Shaping a small binder to a Devosia carrier domain

A serine, set between an aspartate and a leucine at the start of a helix, is the landmark of this site. The target is a carrier domain-containing protein from an unclassified Devosia, and the binder is a helical miniprotein of 93 residues. Every structure and binding effect described here is computed, not measured.

Target: MTEAEARRLIVEALHQTARSFNNPVVSARLQAPDGDLELGELELDSLDLVEWSVEIEKRSGAALDTADLAAATRLSDVVKTVMAKAG

Starting binder: GPTEAELKARKQALFVRYVYAVHDGDEAAARRLRAELRRTYEQLPVAQYPDEARDPEVRRLLLEQGREPADLLADNVLRHGAEDHMRALGLIR

The two are predicted to dock like this:
């Protein structure tokens, strides 16, 4: 799995679990193929994070647990974790 | 019908109760709460697209769309364990 493929799956999973973001900076960073952001900028609650991990696992086959998302601070950290576990 | 905000609050409360029921080995409560979660999640796409849901065929499709996320979430608790999800929800360390 390439970095670009992993990132696409993760962002698709995020949109499946959360509504469209009204923050144009966040939206632009998510749309850019190499965009990165701090996860706190997404303003996700705890259940959103669980739902996101479930959708990432469905799409990638990576056995992503809740500790993996809790340890991540940036979108790029999630991408690296999924690549490592899907590989 | 319930608003998207009401459904989001409801699904969070139900999920917490489901996780505790699984943790406690209370199988009857876990089954009941799983069914309530499914009903709540099935309504979310309808609440997200209320104008589109005025068409009965579209409404039917939106209800079907909501079904899988609830089942995936509930099965995930069983696979990864209730304690893991309690930590993710901030209920324990």
């Amino acid at each position: 799995m390439t970095e670009a493929e992993a990132r696409r799956l993760i962002v698709e999973a995020l949109h499946q679990t959360a509504r469209s973001f009204n923050n144009p900076v966040v939206s632009a960073r998510l749309q850019a193929p190499d965009g990165d952001l701090e996860l706190g900028e997404l303003e996700l609650d705890s259940l959103d994070l669980v739902e996101w991990s479930v959708e990432i696992e469905k799409r990638s086959g990576a056995a992503l647990d809740t500790a993996d998302l809790a340890a991540a601070t940036r979108l790029s950290d999630v991408v690296k974790t999924v690549m490592a576990k899907a590989g | 019908g319930p608003t998207e905000a009401e459904l989001k609050a409801r699904k969070q409360a139900l999920f917490v109760r489901y996780v505790y029921a699984v943790h406690d080995g209370d199988e009857a409560a876990a089954r009941r709460l799983r069914a309530e979660l499914r009903r709540t999640y099935e309504q979310l796409p309808v609440a997200q697209y209320p104008d589109e849901a005025r068409d009965p065929e579209v409404r039917r499709l939106l209800l079907e769309q909501g079904r899988e996320p609830a089942d995936l979430l509930a099965d995930n608790v069983l696979r990864h364990g209730a304690e893991d999800h309690m930590r993710a929800l901030g209920l324990i360390r």

In the starting model, binder Lys11, Phe15 and Leu73 gather around target Leu47, and binder Tyr41 hydrogen-bonds to target Glu51. The binder's fourth helix runs past target Val54, Glu57 and Lys58, and its fifth meets target Ser46 and Thr66. Each mutant changes binder residues in the incumbent, the best design so far, and is judged against it.

Q: Would changing Ala47 to Val give a stronger or weaker binder?

A: Much weaker, by prediction, so the incumbent stays. This alanine in the second helix has no steady target contact, and the mutant yields no reliable model of the complex. A branched side chain might disturb the binder's own packing, but the contacts offer no explanation.

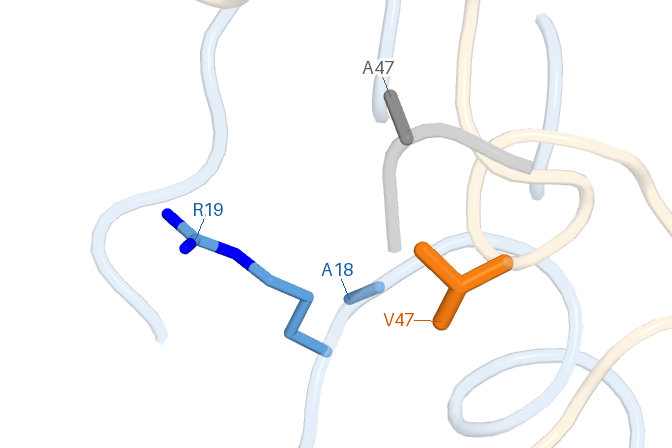
Ala47 to Val, overlaid on the earlier pose near target Ala18 and Arg19, with the old side chain gray, the new one orange and target residues blue. In every panel, a dashed line is a polar contact in that particular model; only those that persist from model to model count as bonds in the text.

Q: Do Glu68 to Gln and Ala88 to Val together improve or worsen binding?

A: They worsen predicted binding greatly and are dropped. Glu68, in the fourth helix, forms a salt bridge with target Lys58, and Ala88, in the fifth, rests on target Thr66. The mutant has no dependable pose, and either change could be responsible.

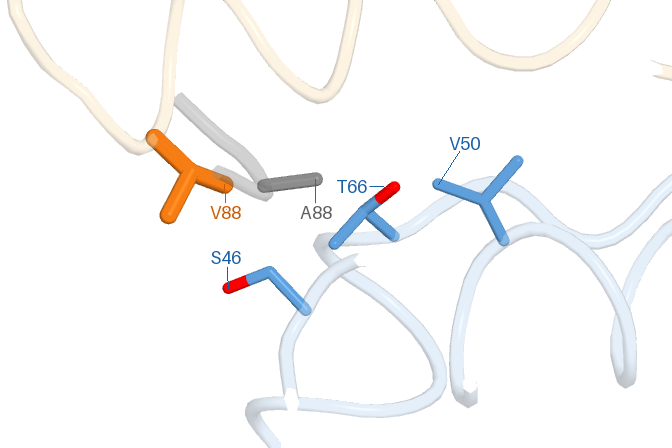
Ala88 to Val, with target Ser46, Val50 and Thr66.

Q: Would swapping the incumbent for the Ala88 to Trp mutant be an improvement?

A: No, it is predicted to be a sideways move. The large ring keeps alanine's contact with target Thr66, reaches target Leu49, Val50 and Leu69, and hydrogen-bonds to the backbone of target Ser46. There seems to be room here, but filling it earns nothing, and alanine stays.

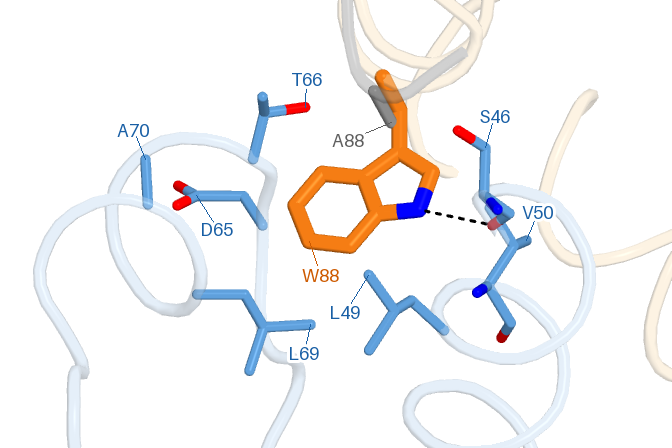
Ala88 to Trp, with target Ser46, Leu49, Val50, Thr66 and Leu69.

Q: Is Glu4 to Gly better, worse or equivalent?

A: Equivalent in the prediction, and not adopted. The first helix loses its salt bridge to target Arg19, while binder Gln12 settles against target Leu47. The bridge may be worth little, as is common for charge pairs exposed to water.

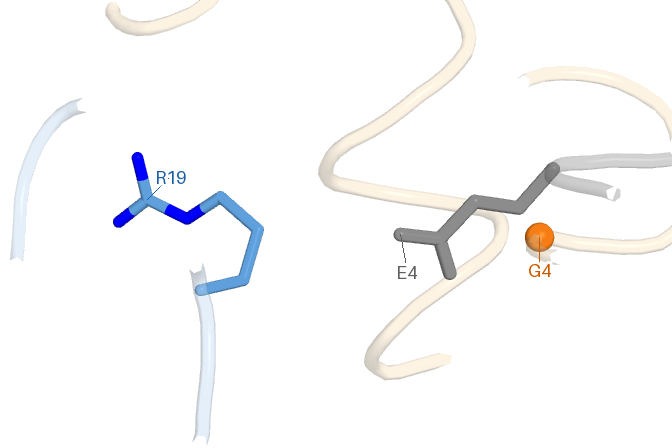
Glu4 to Gly, with target Arg19.

Q: Would Tyr41 to Gly be worth keeping?

A: No, predicted binding declines. From the second helix, tyrosine both lies against target Glu51 and hydrogen-bonds to it. Glycine can do neither and may also loosen the helix, and the mutant cannot be placed with confidence.

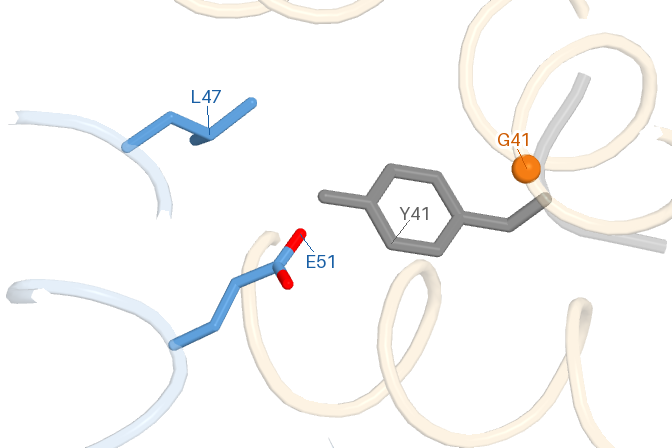
Tyr41 to Gly, with target Leu47 and Glu51.

Q: With Glu68 to Arg and His80 to Arg, is the binder stronger or weaker?

A: Far weaker, as computed, and both are discarded. In the incumbent's fourth helix, Glu68 pairs with target Lys58, while His80 hydrogen-bonds to target Glu57 and touches target Asp65. No trustworthy pose emerges for the mutant. Arg68 could repel Lys58, though the two changes cannot be separated.

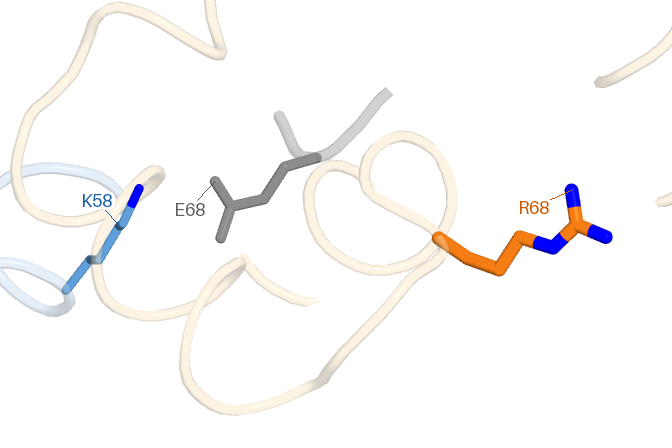
Glu68 to Arg, overlaid on the earlier pose, with target Lys58.

Q: Does His85 to Phe improve or worsen binding?

A: It improves predicted binding greatly, and this mutant becomes the incumbent. Histidine in the fifth helix only grazes target Val50, whereas phenylalanine packs against it. A nonpolar ring probably covers the valine better. Elsewhere, binder Leu73 trades target Leu47 for Val54, binder Leu72 and Glu68 approach target Glu55, and binder Asp84 loses its backbone hydrogen bond with target Thr66.

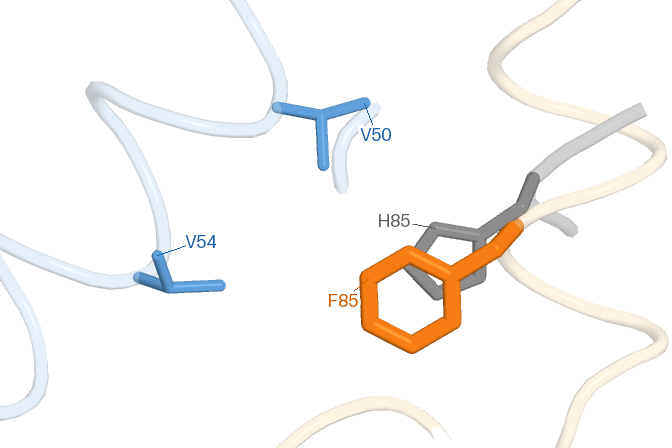
His85 to Phe, with target Val50 and Val54.

Q: Would the Pro69 to Met mutant be an advance on the incumbent?

A: Yes, a predicted improvement, and it is carried forward. Proline in the fourth helix hardly reaches target Gln16 and Glu55, while methionine lies along target Glu51 and Glu55, plausibly covering their carbon stems. Binder Glu68 loses both its unfavorable closeness to Glu55 and its bridge to target Lys58, so that bridge appears dispensable.

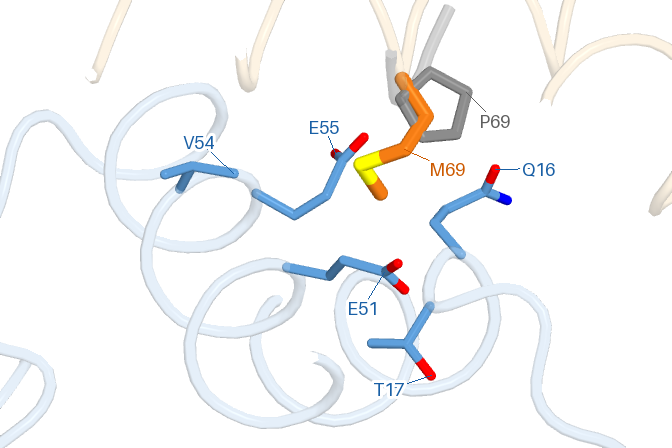
Pro69 to Met, with target Gln16, Glu51 and Glu55.

Q: How does Asn76 to Lys rate: better, worse or equivalent?

A: Worse, in the model, so asparagine stays. It sits on target Val54 from the fourth helix, whereas lysine reaches for a salt bridge with target Glu57 and a hydrogen bond to the backbone of target Leu64. Binder Glu68 regains its bridge, but binder Phe15 leaves target Val50 and binder Leu72 leaves target Glu55 and Lys58. The lost packing seems to outweigh the polar gains.

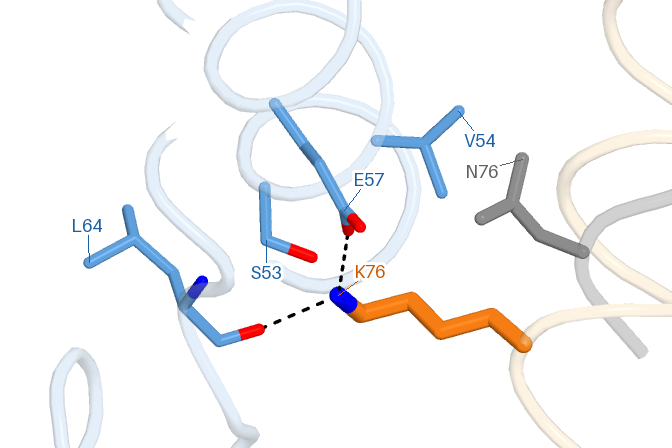
Asn76 to Lys, with target Val54, Glu57 and Leu64.

Q: Is Leu72 to Lys worth adopting?

A: No, predicted binding falls sharply. This fourth-helix leucine lies across target Val54, Glu55 and Lys58. Lysine still touches Val54 and Lys58 and forms a salt bridge with Glu55, while binder Leu89 loses target Leu47. A charged group beside a valine and another lysine is probably a poor substitute for leucine's nonpolar bulk.

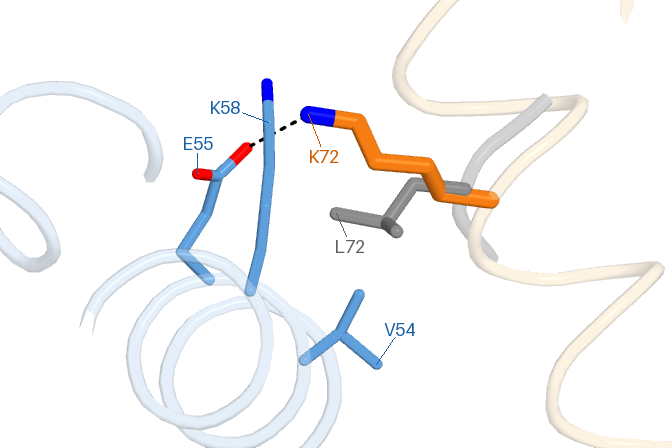
Leu72 to Lys, with target Val54, Glu55 and Lys58.

Q: Would Asp51 to Glu make the binder stronger or weaker?

A: Neither; the prediction is comparable, and the incumbent stands. This third-helix position has no lasting target contact with either acid. Binder Leu73 slips off target Val54 at no evident cost.

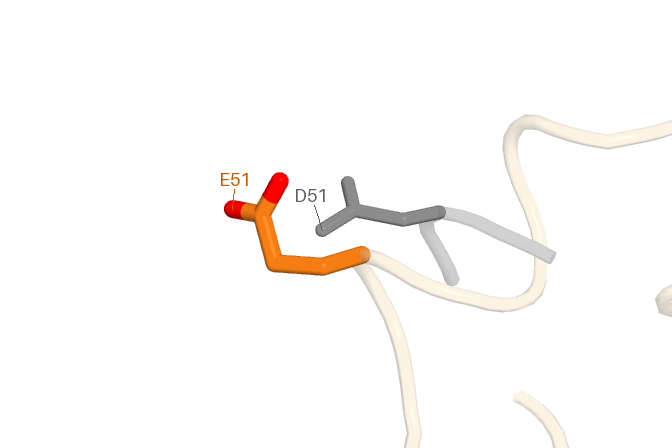
Asp51 to Glu, with no target residue near enough to draw.

Q: Does Met69 to Glu help or hurt binding?

A: It hurts predicted binding, and methionine is retained. Packing on target Glu51 and Glu55 gives way to a salt bridge with target Arg19, which binder Gln48 also hydrogen-bonds. But the new acid sits near target Glu51, and binder Leu73 loses target Val50. Repulsion and poorer packing likely cost more than the new bonds return.

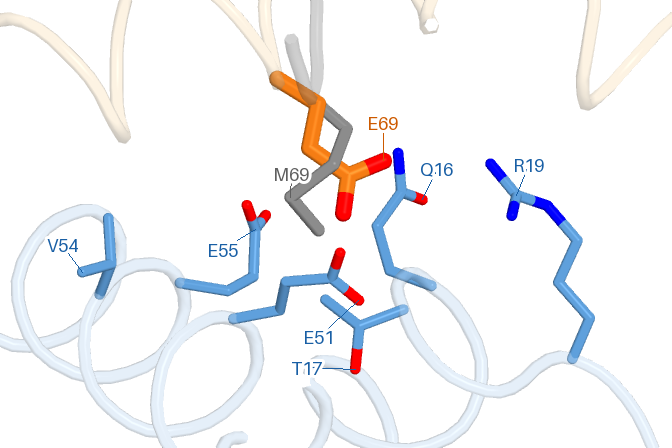
Met69 to Glu, with target Arg19, Glu51 and Glu55.

Q: Would a mutant with His80 to Lys and Asp84 to Pro improve on the incumbent?

A: Yes, it is predicted to bind better, and both changes are kept. In the fourth helix, lysine turns histidine's hydrogen bond with target Glu57 into a salt bridge. Position 84 has no steady target contact before or after, though proline may stiffen the start of the fifth helix. Binder Gln65 gains target Gln16, and binder Leu73 leaves target Val54. Neither change can claim the credit alone.

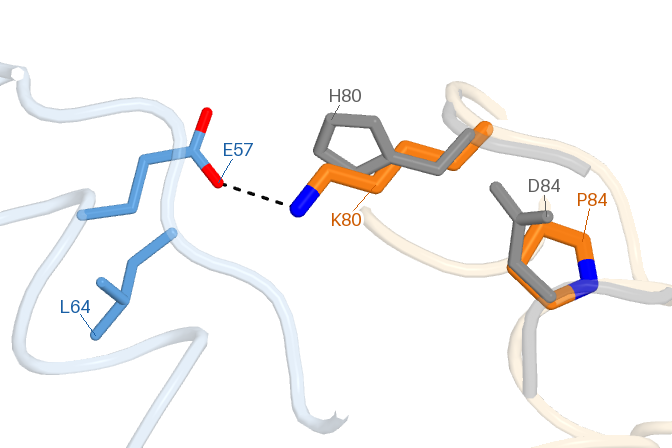
His80 to Lys and Asp84 to Pro, with target Glu57 and Leu64.

Q: Is the Phe15 to Gln mutant a better, worse or equivalent binder?

A: A far worse one, by prediction, and it is set aside. From the first helix, phenylalanine covers target Leu47 and Val50. With glutamine no convincing complex is found, which suggests that this greasy patch needs a nonpolar partner.

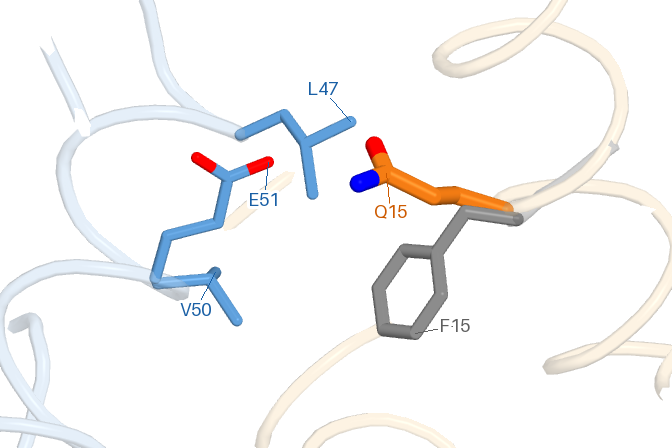
Phe15 to Gln, overlaid on the earlier pose, with target Leu47, Val50 and Glu51.

Q: Would Glu4 to Gln be worth keeping?

A: Not especially; predicted binding hardly moves, so glutamate remains. By now it only brushes target Ser20, and glutamine makes no steady contact. As with glycine, this end of the first helix seems indifferent.

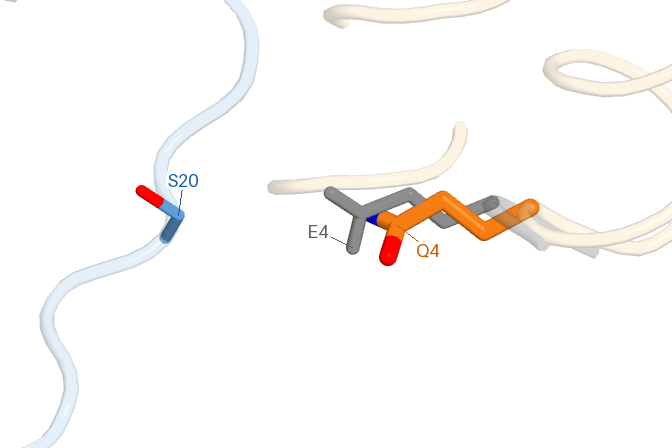
Glu4 to Gln, with target Ser20.

Q: Does Gln12 to Arg make a stronger or weaker binder?

A: Neither, as modelled, and it is not taken up. Glutamine in the first helix skims target Asp45 and Leu47, while arginine hydrogen-bonds to target Ser46 and leans on Leu47. The cost of pinning down a flexible side chain may cancel the gain.

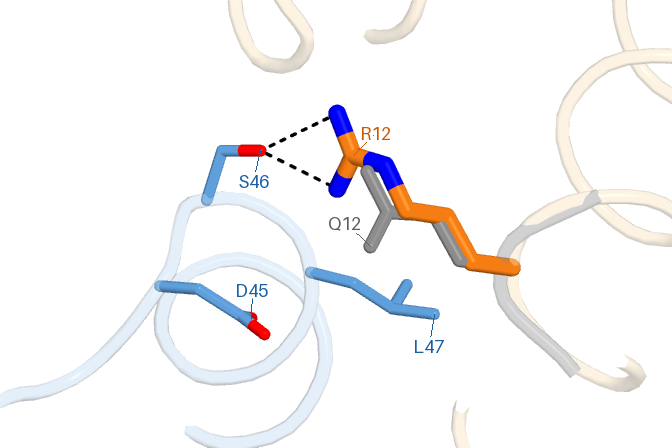
Gln12 to Arg, with target Asp45, Ser46 and Leu47.

Q: Do Met69 to Leu and Phe85 to Tyr improve or worsen binding?

A: Together they look neutral in the prediction, and the incumbent holds. Leucine keeps target Glu51 and Glu55 while trading target Gln16 for Thr17, and tyrosine still covers target Val50. Binder Leu73 regains target Val54, and binder Lys11 loses a bridge to target Asp48. Both replacements preserve the packing, which may explain the tie.

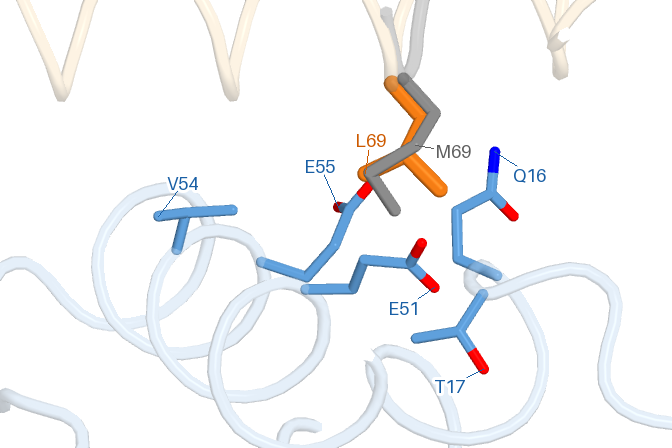
Met69 to Leu, with target Gln16, Thr17, Glu51 and Glu55.

Q: Would Tyr41 to Trp with Leu89 to His be a step forward?

A: No, it is a predicted setback, and both are dropped. Tryptophan keeps the hydrogen bond to target Glu51 but shifts its packing to target Leu47. In the fifth helix, histidine keeps leucine's contacts with target Ser46 and Leu47 and adds a hydrogen bond to the serine. Binder Lys11 loses target Asp48, and binder Met69 loses target Glu55. Either the bulkier ring or the added polarity could be at fault.

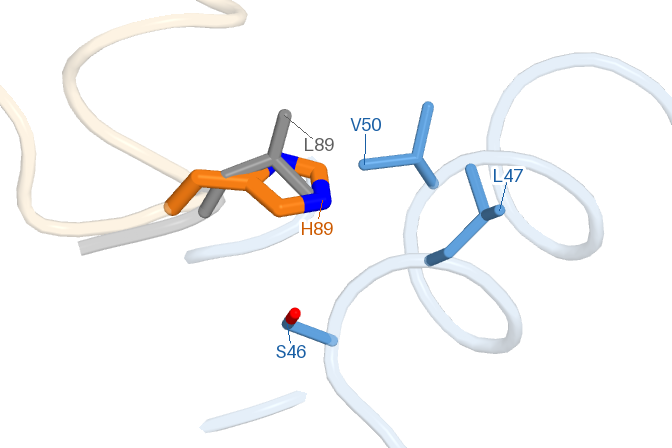
Leu89 to His, with target Ser46, Leu47 and Val50.

Q: Are Lys11 to Ile and Asn76 to Gln together better, worse or equivalent?

A: Much worse, as computed, leaving the incumbent in place. In the first helix, isoleucine still touches target Leu47 but forfeits lysine's salt bridges to target Asp48 and Glu51. Glutamine, like asparagine, rests on target Val54, which binder Leu73 now joins. Binder Gln65 and Met69 lose target Gln16, and binder Leu72 loses target Glu55. The missing charge is a plausible cause, though it is not tested alone.

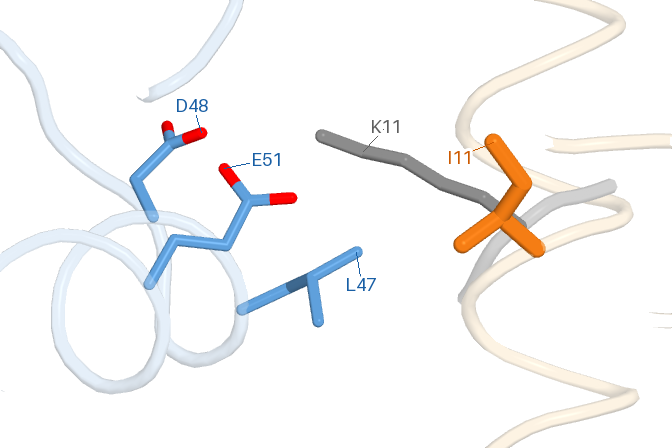
Lys11 to Ile, with target Leu47, Asp48 and Glu51.

The best design overall carries Pro69 to Met, His80 to Lys, Asp84 to Pro and His85 to Phe. It is predicted to bind far better than the start, with a confidently modelled interface.

Final binder: GPTEAELKARKQALFVRYVYAVHDGDEAAARRLRAELRRTYEQLPVAQYPDEARDPEVRRLLLEQGREMADLLADNVLRKGAEPFMRALGLIR

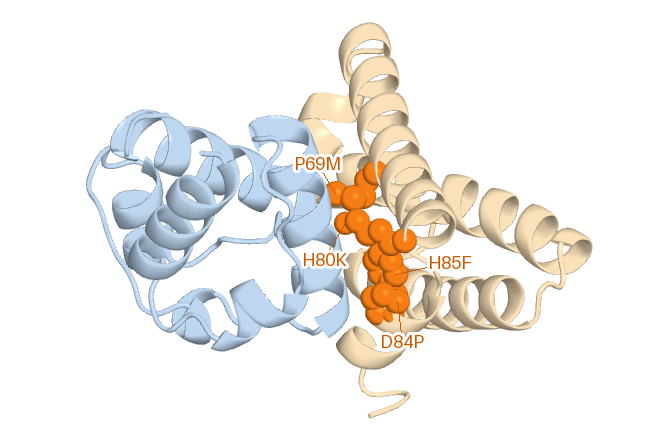
The final complex, with the target pale blue, the binder pale orange and side chains that differ from the start as orange spheres.

The predictions favor nonpolar cover for target Leu47, Val50 and Val54, with aromatic rings at binder positions 15 and 85 and leucines at 72, 73 and 89. Along target Glu51 and Glu55, they favor methionine or a similar hydrophobe at binder position 69, with binder Tyr41 hydrogen-bonding to Glu51. Around this core, the favored design sets binder Lys11 against target Asp48 and Glu51, and binder Arg79 and Lys80 against target Glu57, although these bridges are never tested in isolation.

The predictions disfavor trading packing for charge at binder positions 69, 72 and 76, even when a salt bridge results, as well as stripping the rings from 15 or 41 and putting valine at 47. Extra contacts from binder positions 12 and 88 bring no predicted gain.